# Side-chain swaps in an antibody Fv against a DUF2283 protein

An acidic glutamate projects from a loop at this site on a DUF2283 domain-containing protein from Actinomycetes, beside a strand that mixes hydrophobic residues with a lysine. All structures and outcomes here come from computed predictions of the binding interface, not from measurement.

Target: MRLRHDPQANAAYLEFRAIEPGEGSVKLPVDGGDGDVPALLRFAESGELLGVELLDAERQIPQALRDSMG

Starting Fv: VH: EVQLVESGGGLVQPGGSLRLSCAASGYDFSGGLLNWVRQAPGKGLEWMGWIYPALGLIIYADSVKGRFTFSLDTSKSTAYLQMNSLRAEDTAVYYCARFYHDSPRVYWGQGTLVTVSS VL: DIQMTQSPSSLSASVGDRVTITCKASQNIRNYLAWYQQKPGKAPKALIYSASSLQSGVPYRFSGSGSGTDFTLTISSLQPEDFATYYCQQLLRYPYTFGQGTKVEIK

Predicted structure:
């Protein structure tokens, strides 16, 4: 499990496994209300959870986790 | 060769019902993810929703919610669109399509025409 | 709903021309955008996914660019088979809306 963080975009991705070559993925939006999409769940076509895309990383990632990654 | 083939279109009166089929061939229909898209004559494309059985997910666009039902028979590699309470504005070519976000391969059927008219 | 607005609605061009079509989203859709080509009486054909990734089997003269709200489909050297209507579609949030289309006609 790997966390990738892009502070410039205020986005992060929690990866459970990498997508394989030629494999497609589906990204299902979390409904945040009022048209907001705070996160997306990424699945392989088979239904296996590949990762979680976070679109408000500063609020959503615990500070302790960011500090521990250095 | 991958193919999606819609059938079941035709002329129907307002208030009537019609069931469309989308037969898949040439690929493993496991997972079963499928979109329905329609196009009124001379108009643009309208996404109607999708079915994704691997996640127990069915999403309908508001324009069809409550009147239309998606279903899938994986043993026959066939998807169904049940349309009830049809209205004149439902007149369109109806497509089934397999597409999603990181979809390196996309498939569309040829479409089937539904005409809702007295 | 996220509105997708294409420009121009139609254009006339000659074989060999560079053609540029734009698509503007009413809100930030990051790179969740696809492009399609549709000829009269035919189903749409996918060209681009994730804003800039070329679909398998699509000629390299097609390219997509942009992120956020402003997107561009470019045909570097128009061929006779490219006269068609082009649509963008956003894939961030339900419903997955299409643009109204851009018709590319022979001059």
């Amino acid at each position: 499990m790997r966390l990738r963080h892009d502070p410039q975009a205020n986005a992060a991705y929690l990866e459970f496994r990498a997508i394989e070559p030629g494999e497609g993925s589906v990204k299902l939006p979390v409904d945040g209300g009022d048209g907001d999409v705070p996160a997306l769940l990424r699945f392989a076509e088979s239904g296996e959870l590949l990762g979680v895309e976070l679109l408000d990383a500063e609020r959503q990632i615990p500070q302790a986790l960011r500090d521990s990654m250095g | 060769e991958v193919q999606l083939v819609e059938s079941g279109g035709g002329l129907v009166q307002p208030g009537g019902s019609l069931r469309l089929s989308c037969a898949a061939s040439g690929y493993d229909f496991s997972g079963g993810l499928l979109n329905w898209v329609r196009q009124a004559p001379g108009k643009g494309l309208e996404w109607m929703g999708w079915i994704y059985p691997a996640l127990g997910l069915i999403i309908y666009a508001d324009s069809v919610k409550g009147r239309f039902t998606f279903s899938l028979d994986t043993s026959k590699s066939t998807a169904y669109l049940q349309m009830n309470s049809l209205r004149a504005e439902d007149t369109a070519v109806y497509y089934c399509a397999r597409f999603y976000h990181d979809s390196p391969r996309v498939y569309w059927g040829q479409g089937t025409l539904v005409t809702v008219s007295s | 709903d996220i509105q997708m607005t294409q420009s121009p609605s139609s254009l006339s061009a000659s074989v060999g021309d560079r053609v540029t079509i734009t698509c503007k989203a009413s809100q930030n859709i990051r790179n969740y955008l696809a492009w399609y080509q549709q000829k009269p009486g035919k189903a749409p054909k996918a060209l681009i996914y994730s804003a800039s990734s070329l679909q398998s089997g699509v000629p390299y003269r097609f390219s997509g660019s942009g992120s956020g709200t402003d997107f561009t489909l470019t045909i570097s050297s128009l061929q006779p088979e490219d006269f068609a209507t082009y649509y963008c579609q956003q894939l961030l949030r339900y419903p997955y809306t299409f643009g109204q289309g851009t018709k590319v006609e022979i001059k």

Numbering is sequential along each chain, rather than by an antibody scheme. That glutamate, target Glu45, and the strand from Ser25 to Pro29 mostly face the heavy chain, while the light chain reaches target Val37, Leu40, Glu53 and Leu55. Each design is built on, and compared with, the best design so far.

## Heavy p.Leu33Glu

Glutamate replaces heavy Leu33 in CDR-H1, which only grazes target Val26. Predicted affinity is lower, and the swap is dropped. The model cannot place this variant confidently. A charge is probably costly beside a hydrophobic valine.

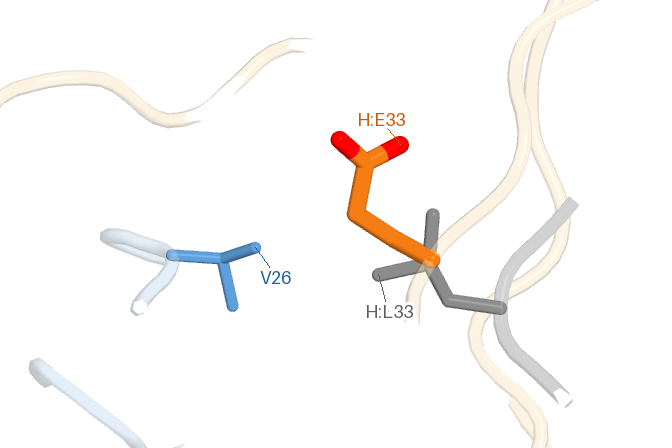
Heavy p.Leu33Glu beside target Val26, with the old side chain gray, the new one orange and target residues blue. Only one of the repeated predictions is pictured each time, with dashes for its possible hydrogen bonds; the discussion ignores those that don't recur across predictions.

## Heavy p.Tyr52Phe

Heavy Tyr52 in CDR-H2 rests against target Val26 and Glu45 and hydrogen-bonds to the backbone of Ala44 and Glu45. With phenylalanine, the design is more likely to bind, by the model, and becomes the best design so far. The ring keeps its packing without the hydrogen bonds, suggesting that the hydroxyl does not repay the cost of burying it.

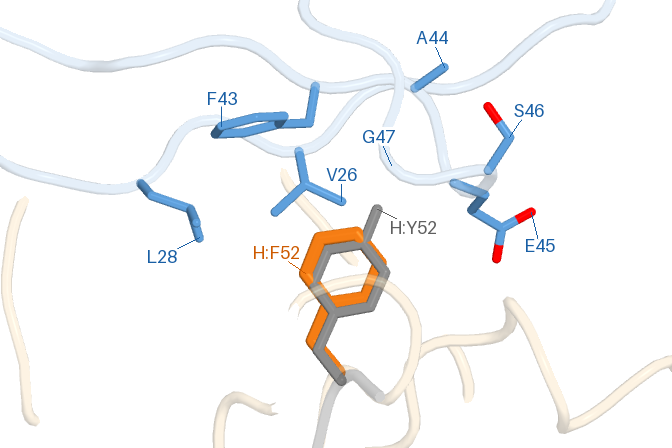
Heavy p.Tyr52Phe among target Val26, Leu28, Phe43, Ala44 and Glu45.

## Light p.Tyr32Arg

This swap puts arginine in place of light Tyr32 in CDR-L1, which lies against target Lys27 and Leu40 and hydrogen-bonds to Glu53. Predicted affinity falls sharply. Arginine forms a salt bridge with Glu53 but brings positive charge close to Lys27, and heavy Asp102 loses its backbone hydrogen bond to target Ser25. Repulsion and lost ring packing probably outweigh the new ion pair.

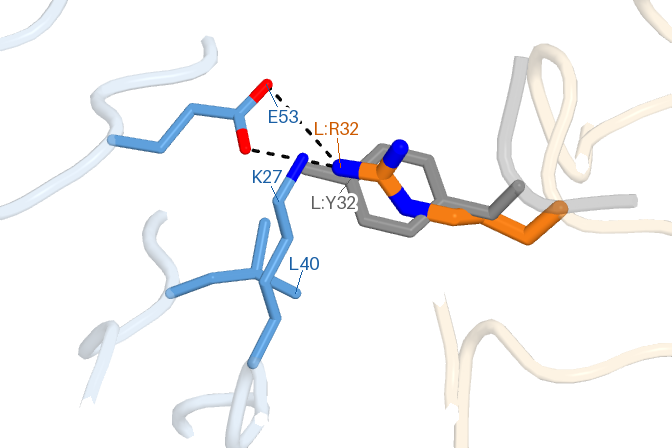
Light p.Tyr32Arg with target Lys27, Leu40 and Glu53.

## Heavy p.Asp102Leu/light p.Tyr32Ser/light p.Tyr94Phe

Heavy Asp102 in CDR-H3 hydrogen-bonds to target Ser25 and pairs with Lys27 and Arg42. Light Tyr32 contacts target Lys27, Leu40 and Glu53, and light Tyr94 covers Pro29. The model rates the triple swap far less likely to bind. No reliable complex emerges. Losing the acid or the Tyr32 ring could explain this, but the effects cannot be separated.

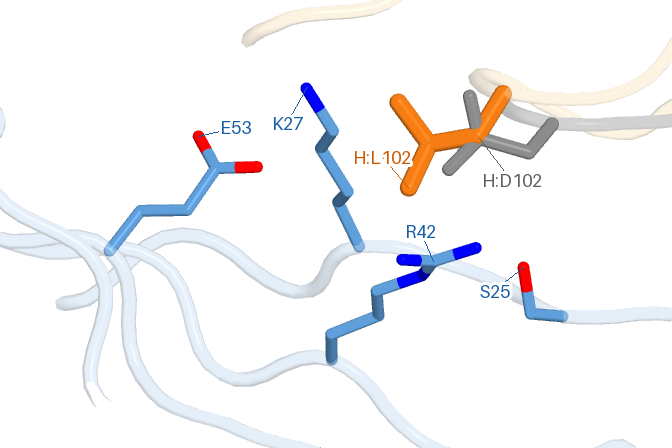
Heavy p.Asp102Leu with target Ser25, Lys27, Arg42 and Glu53.

## Heavy p.Gly31Asn/p.Leu57Glu/p.Arg98Tyr

Heavy Gly31 skims target Glu45, heavy Leu57 leans on target Leu28, and heavy Arg98 forms a salt bridge with Glu45. Together the swaps give much lower predicted affinity. The binding position is uncertain. Removing Glu45's charge partner and setting an acid beside Leu28 are both plausible causes.

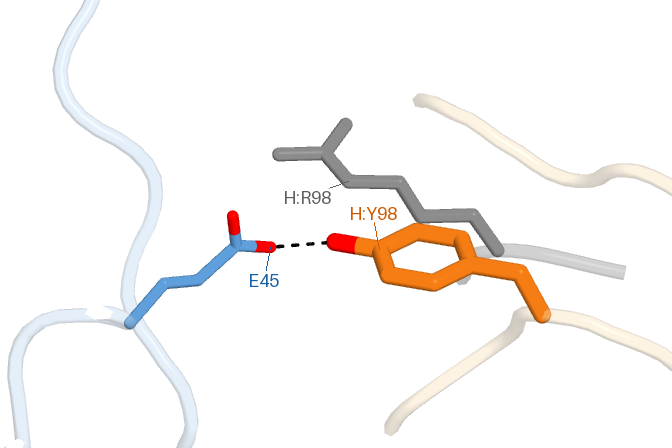
Heavy p.Arg98Tyr near target Glu45.

## Heavy p.Leu33Val/heavy p.Tyr100Gln/light p.Arg93Lys

Heavy Leu33 now rests on target Val26, and heavy Tyr100 lies across Gly24, Ser25, Val26 and Glu45. Light Arg93 contacts target Gly35 and Val37, hydrogen-bonding to the Gly35 backbone. Predicted affinity is higher, and all three swaps carry forward.

Heavy Val33 and light Lys93 keep the packing, while heavy Gln100 hydrogen-bonds to target Glu45 and the Ser25 backbone. Heavy Gly32 also gains a backbone hydrogen bond to Glu45, though heavy Asp102 loses its salt bridge with target Lys27. The added polar contacts may help, but no swap earns the credit alone.

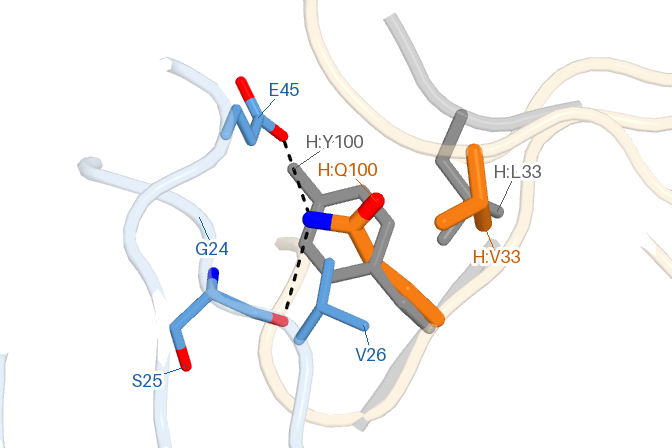
Heavy p.Tyr100Gln/p.Leu33Val with target Gly24, Ser25, Val26 and Glu45.

## Light p.Tyr94Arg

Light Tyr94 in CDR-L3 sets its ring against target Pro29. Arginine here leaves the design much less likely to bind, by the model. It only brushes Leu28 and Pro29, and heavy Asp102 trades its side-chain bonds with target Ser25 and Arg42 for a salt bridge with Lys27. A flexible, charged chain is probably a poor substitute for an aromatic face against proline.

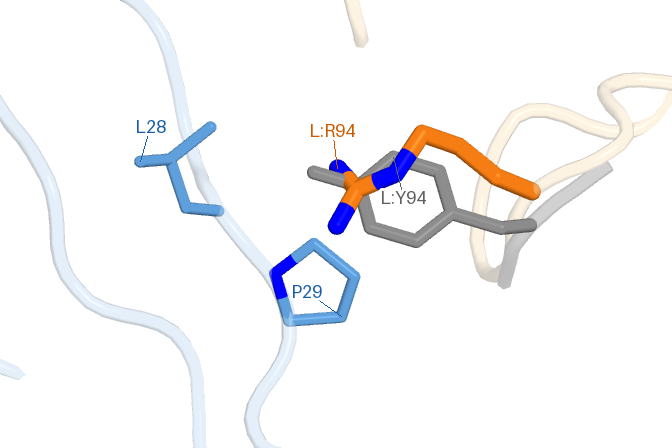
Light p.Tyr94Arg beside target Leu28 and Pro29.

## Heavy p.Gly31Leu/heavy p.Leu55Pro/light p.Tyr32Lys

Heavy Gly31 sits at the edge of target Glu45, and heavy Leu55 contacts Phe43 and Gly47. Light Tyr32 hydrogen-bonds to target Lys27 and Glu53 and touches Leu40. The combination has far lower predicted affinity. The model settles on no dependable pose. Lysine may repel Lys27, and proline may distort CDR-H2, but neither is tested alone.

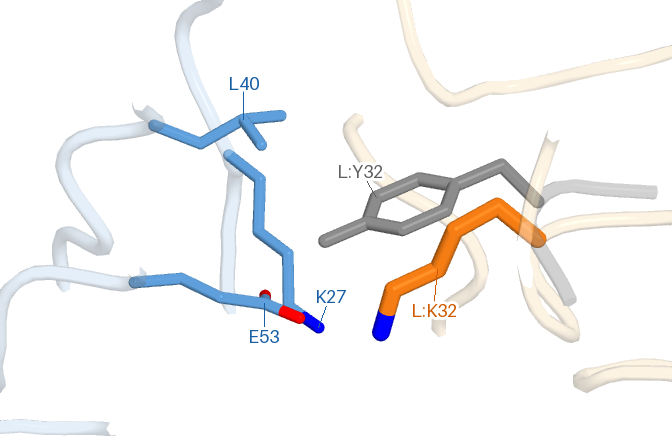
Light p.Tyr32Lys, laid onto the earlier design's pose, with target Lys27, Leu40 and Glu53.

## Heavy p.Gln100Met/light p.Tyr96Met

Heavy Gln100 hydrogen-bonds to target Ser25 and Glu45, whereas light Tyr96 has only glancing contact with Lys27 and Pro29. With methionine at both positions, binding is far less likely, by the model. Heavy Met100 packs against target Ser25 and Val26 without hydrogen bonds, and light Met96 makes no lasting contact. Heavy Asp102 again shifts from target Arg42 to Lys27. Lost polar contacts may contribute, although the light swap could matter too.

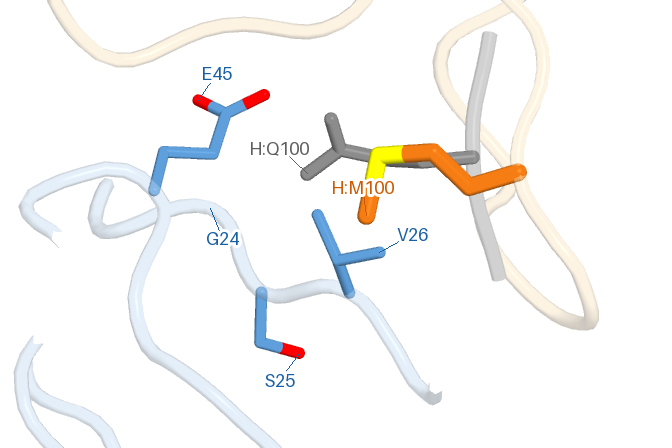
Heavy p.Gln100Met with target Gly24, Ser25, Val26 and Glu45.

## Heavy p.Phe52Tyr/heavy p.Asp102Leu/light p.Arg30Phe

Heavy Phe52 nestles among target Val26, Leu28, Phe43 and Glu45, and heavy Asp102 engages Ser25 and Arg42. Light Arg30 rests on target Leu55 and hydrogen-bonds to the backbone there and at Ala9. Predicted affinity drops steeply. No trustworthy structure results. The design restores the less favored tyrosine and removes Arg42's partner, either of which may contribute.

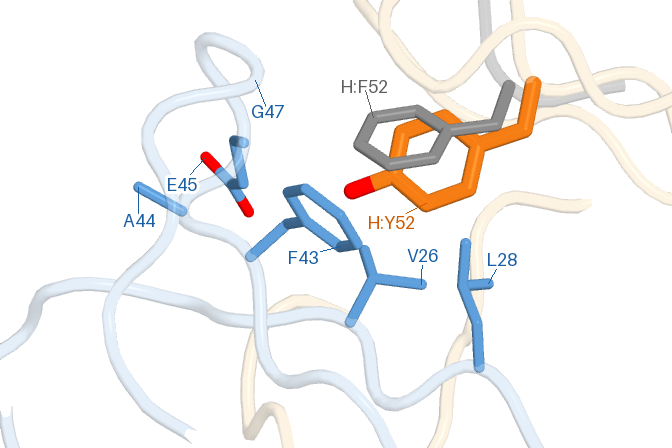
Heavy p.Phe52Tyr, laid onto the earlier design's pose, with target Val26, Leu28, Phe43 and Glu45.

## Heavy p.Gly31Ala/p.Phe52Trp

Both swaps add bulk near target Glu45, which heavy Gly31 grazes and heavy Phe52 contacts along with Val26, Leu28 and Phe43. This design is less likely to bind, by the model. Heavy Ala31 now presses against Glu45, while heavy Trp52 also reaches target Gly47 and hydrogen-bonds to the Glu45 backbone. The richer contacts do not explain the decline; crowding is one possibility.

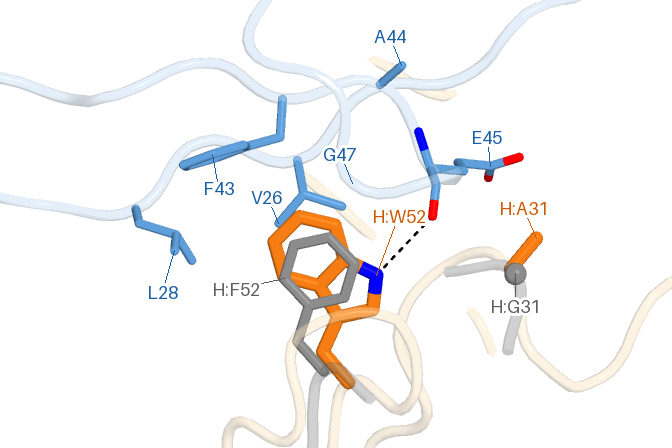
Heavy p.Phe52Trp/p.Gly31Ala with target Val26, Leu28, Phe43, Glu45 and Gly47.

## Heavy p.Leu57Met/heavy p.Asp102Ala/light p.Leu92Asn

Heavy Leu57 covers target Leu28, heavy Asp102 engages Ser25 and Arg42, and light Leu92 lies against Val37 and Leu40. The three swaps lower predicted affinity greatly. The Fv's placement is unresolved. Alanine cannot form the salt bridge and asparagine suits a hydrophobic patch poorly, so either may be responsible.

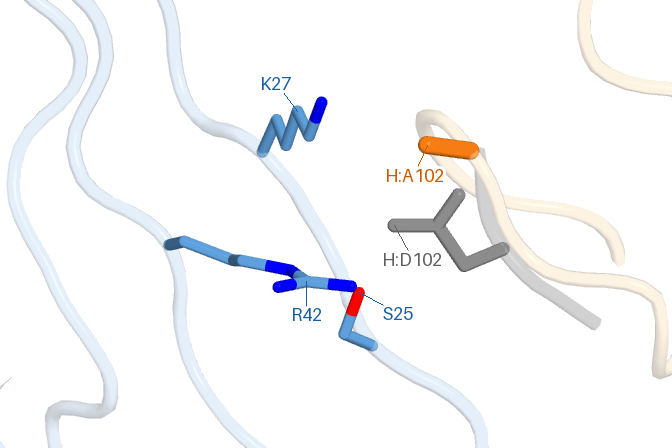
Heavy p.Asp102Ala, laid onto the earlier design's pose, with target Ser25, Lys27 and Arg42.

## Light p.Tyr96Arg

Light Tyr96 in CDR-L3 just reaches target Lys27 and Pro29. Predicted affinity is lower with arginine. The new side chain only skims Lys27, and heavy Gly32 loses its backbone hydrogen bond to target Glu45. These changes explain little, though like charge near Lys27 or lost support for neighboring loops may play a part.

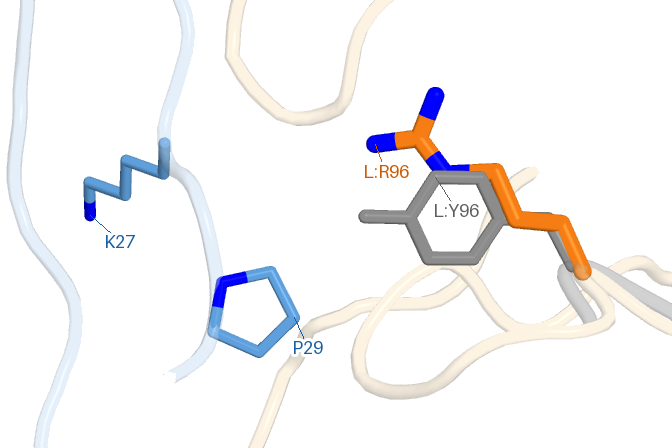
Light p.Tyr96Arg near target Lys27 and Pro29.

## Heavy p.His101Ser/light p.Arg30His

Heavy His101 lies against target Lys27 and hydrogen-bonds to its backbone, while light Arg30 bonds to the backbone of target Ala9 and Leu55. The model finds the pair of swaps more likely to bind, making this the best design so far.

Heavy Ser101 scarcely reaches Lys27, and light His30 keeps only the packing on Leu55. Heavy Asp102 loses a hydrogen bond to target Ser25 but now packs and pairs with Lys27 while retaining Arg42, and heavy Trp50 regains target Leu28. The smaller serine may make room for Asp102, although neither swap is isolated.

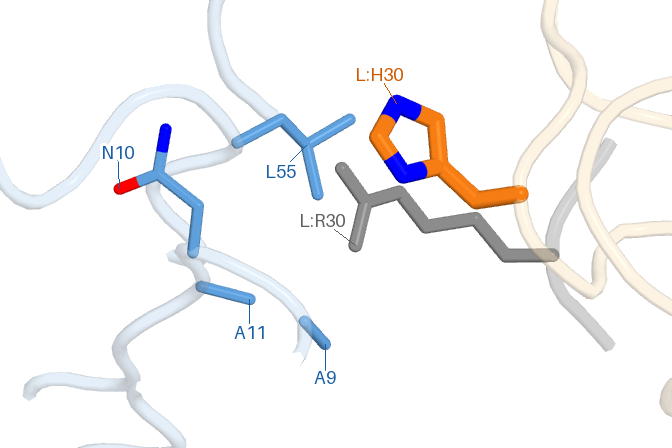
Light p.Arg30His with target Ala9, Asn10, Ala11 and Leu55.

## Heavy p.Leu57Ile/p.Arg98Gly

Heavy Leu57 contacts target Leu28, and heavy Arg98 pairs with Glu45. Swapping both makes binding much less likely, by the model. Isoleucine hardly reaches Leu28, glycine holds no stable contact, and heavy Gln100 loses its hydrogen bond to the target Ser25 backbone. The missing salt bridge is a plausible cause, possibly compounded by looser packing.

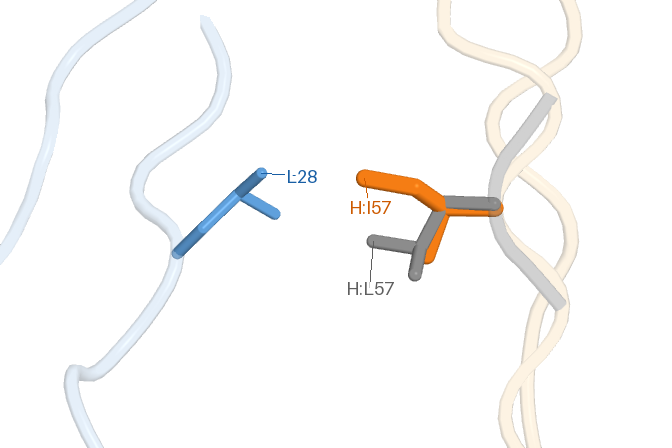
Heavy p.Leu57Ile beside target Leu28.

## The best design overall

The best design carries heavy p.Leu33Val/p.Tyr52Phe/p.Tyr100Gln/p.His101Ser and light p.Arg30His/p.Arg93Lys. Its predicted affinity is far higher than that of the starting Fv, and its interface is modelled with confidence.

Final Fv: VH: EVQLVESGGGLVQPGGSLRLSCAASGYDFSGGVLNWVRQAPGKGLEWMGWIFPALGLIIYADSVKGRFTFSLDTSKSTAYLQMNSLRAEDTAVYYCARFQSDSPRVYWGQGTLVTVSS VL: DIQMTQSPSSLSASVGDRVTITCKASQNIHNYLAWYQQKPGKAPKALIYSASSLQSGVPYRFSGSGSGTDFTLTISSLQPEDFATYYCQQLLKYPYTFGQGTKVEIK

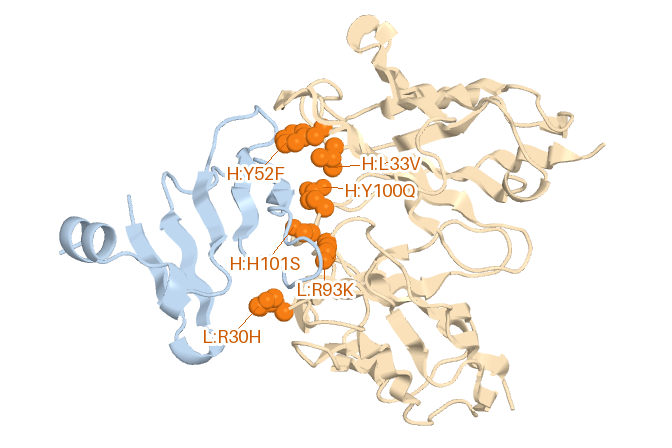
The final complex, with the target pale blue, the Fv pale orange and side chains that differ from the start as orange spheres.

## What the target wants from a binder

The predictions favor hydrophobic cover for target Val26, Leu28 and Phe43, supplied by heavy Val33, Trp50, Phe52, Leu55 and Leu57, with phenylalanine preferred to tyrosine at heavy 52. They also favor tyrosine at light 32, against target Lys27, Leu40 and Glu53, and at light 94, against Pro29. Light Leu92 covers target Val37 and Leu40.

Complementary charges complete the modelled interface. Heavy Arg98 and Arg105 meet target Glu45, heavy Asp102 meets Lys27 and Arg42, and polar heavy Gln100 bonds to the Ser25 backbone. Every design lacking Arg98 or Asp102 fares far worse in the model, though always with other swaps present.

The predictions disfavor an acid at heavy 33, arginine at light 32, 94 or 96, and, less certainly, added bulk at heavy 31 and 52. An extra hydrogen bond or salt bridge does not by itself raise predicted affinity when its surroundings suit it poorly.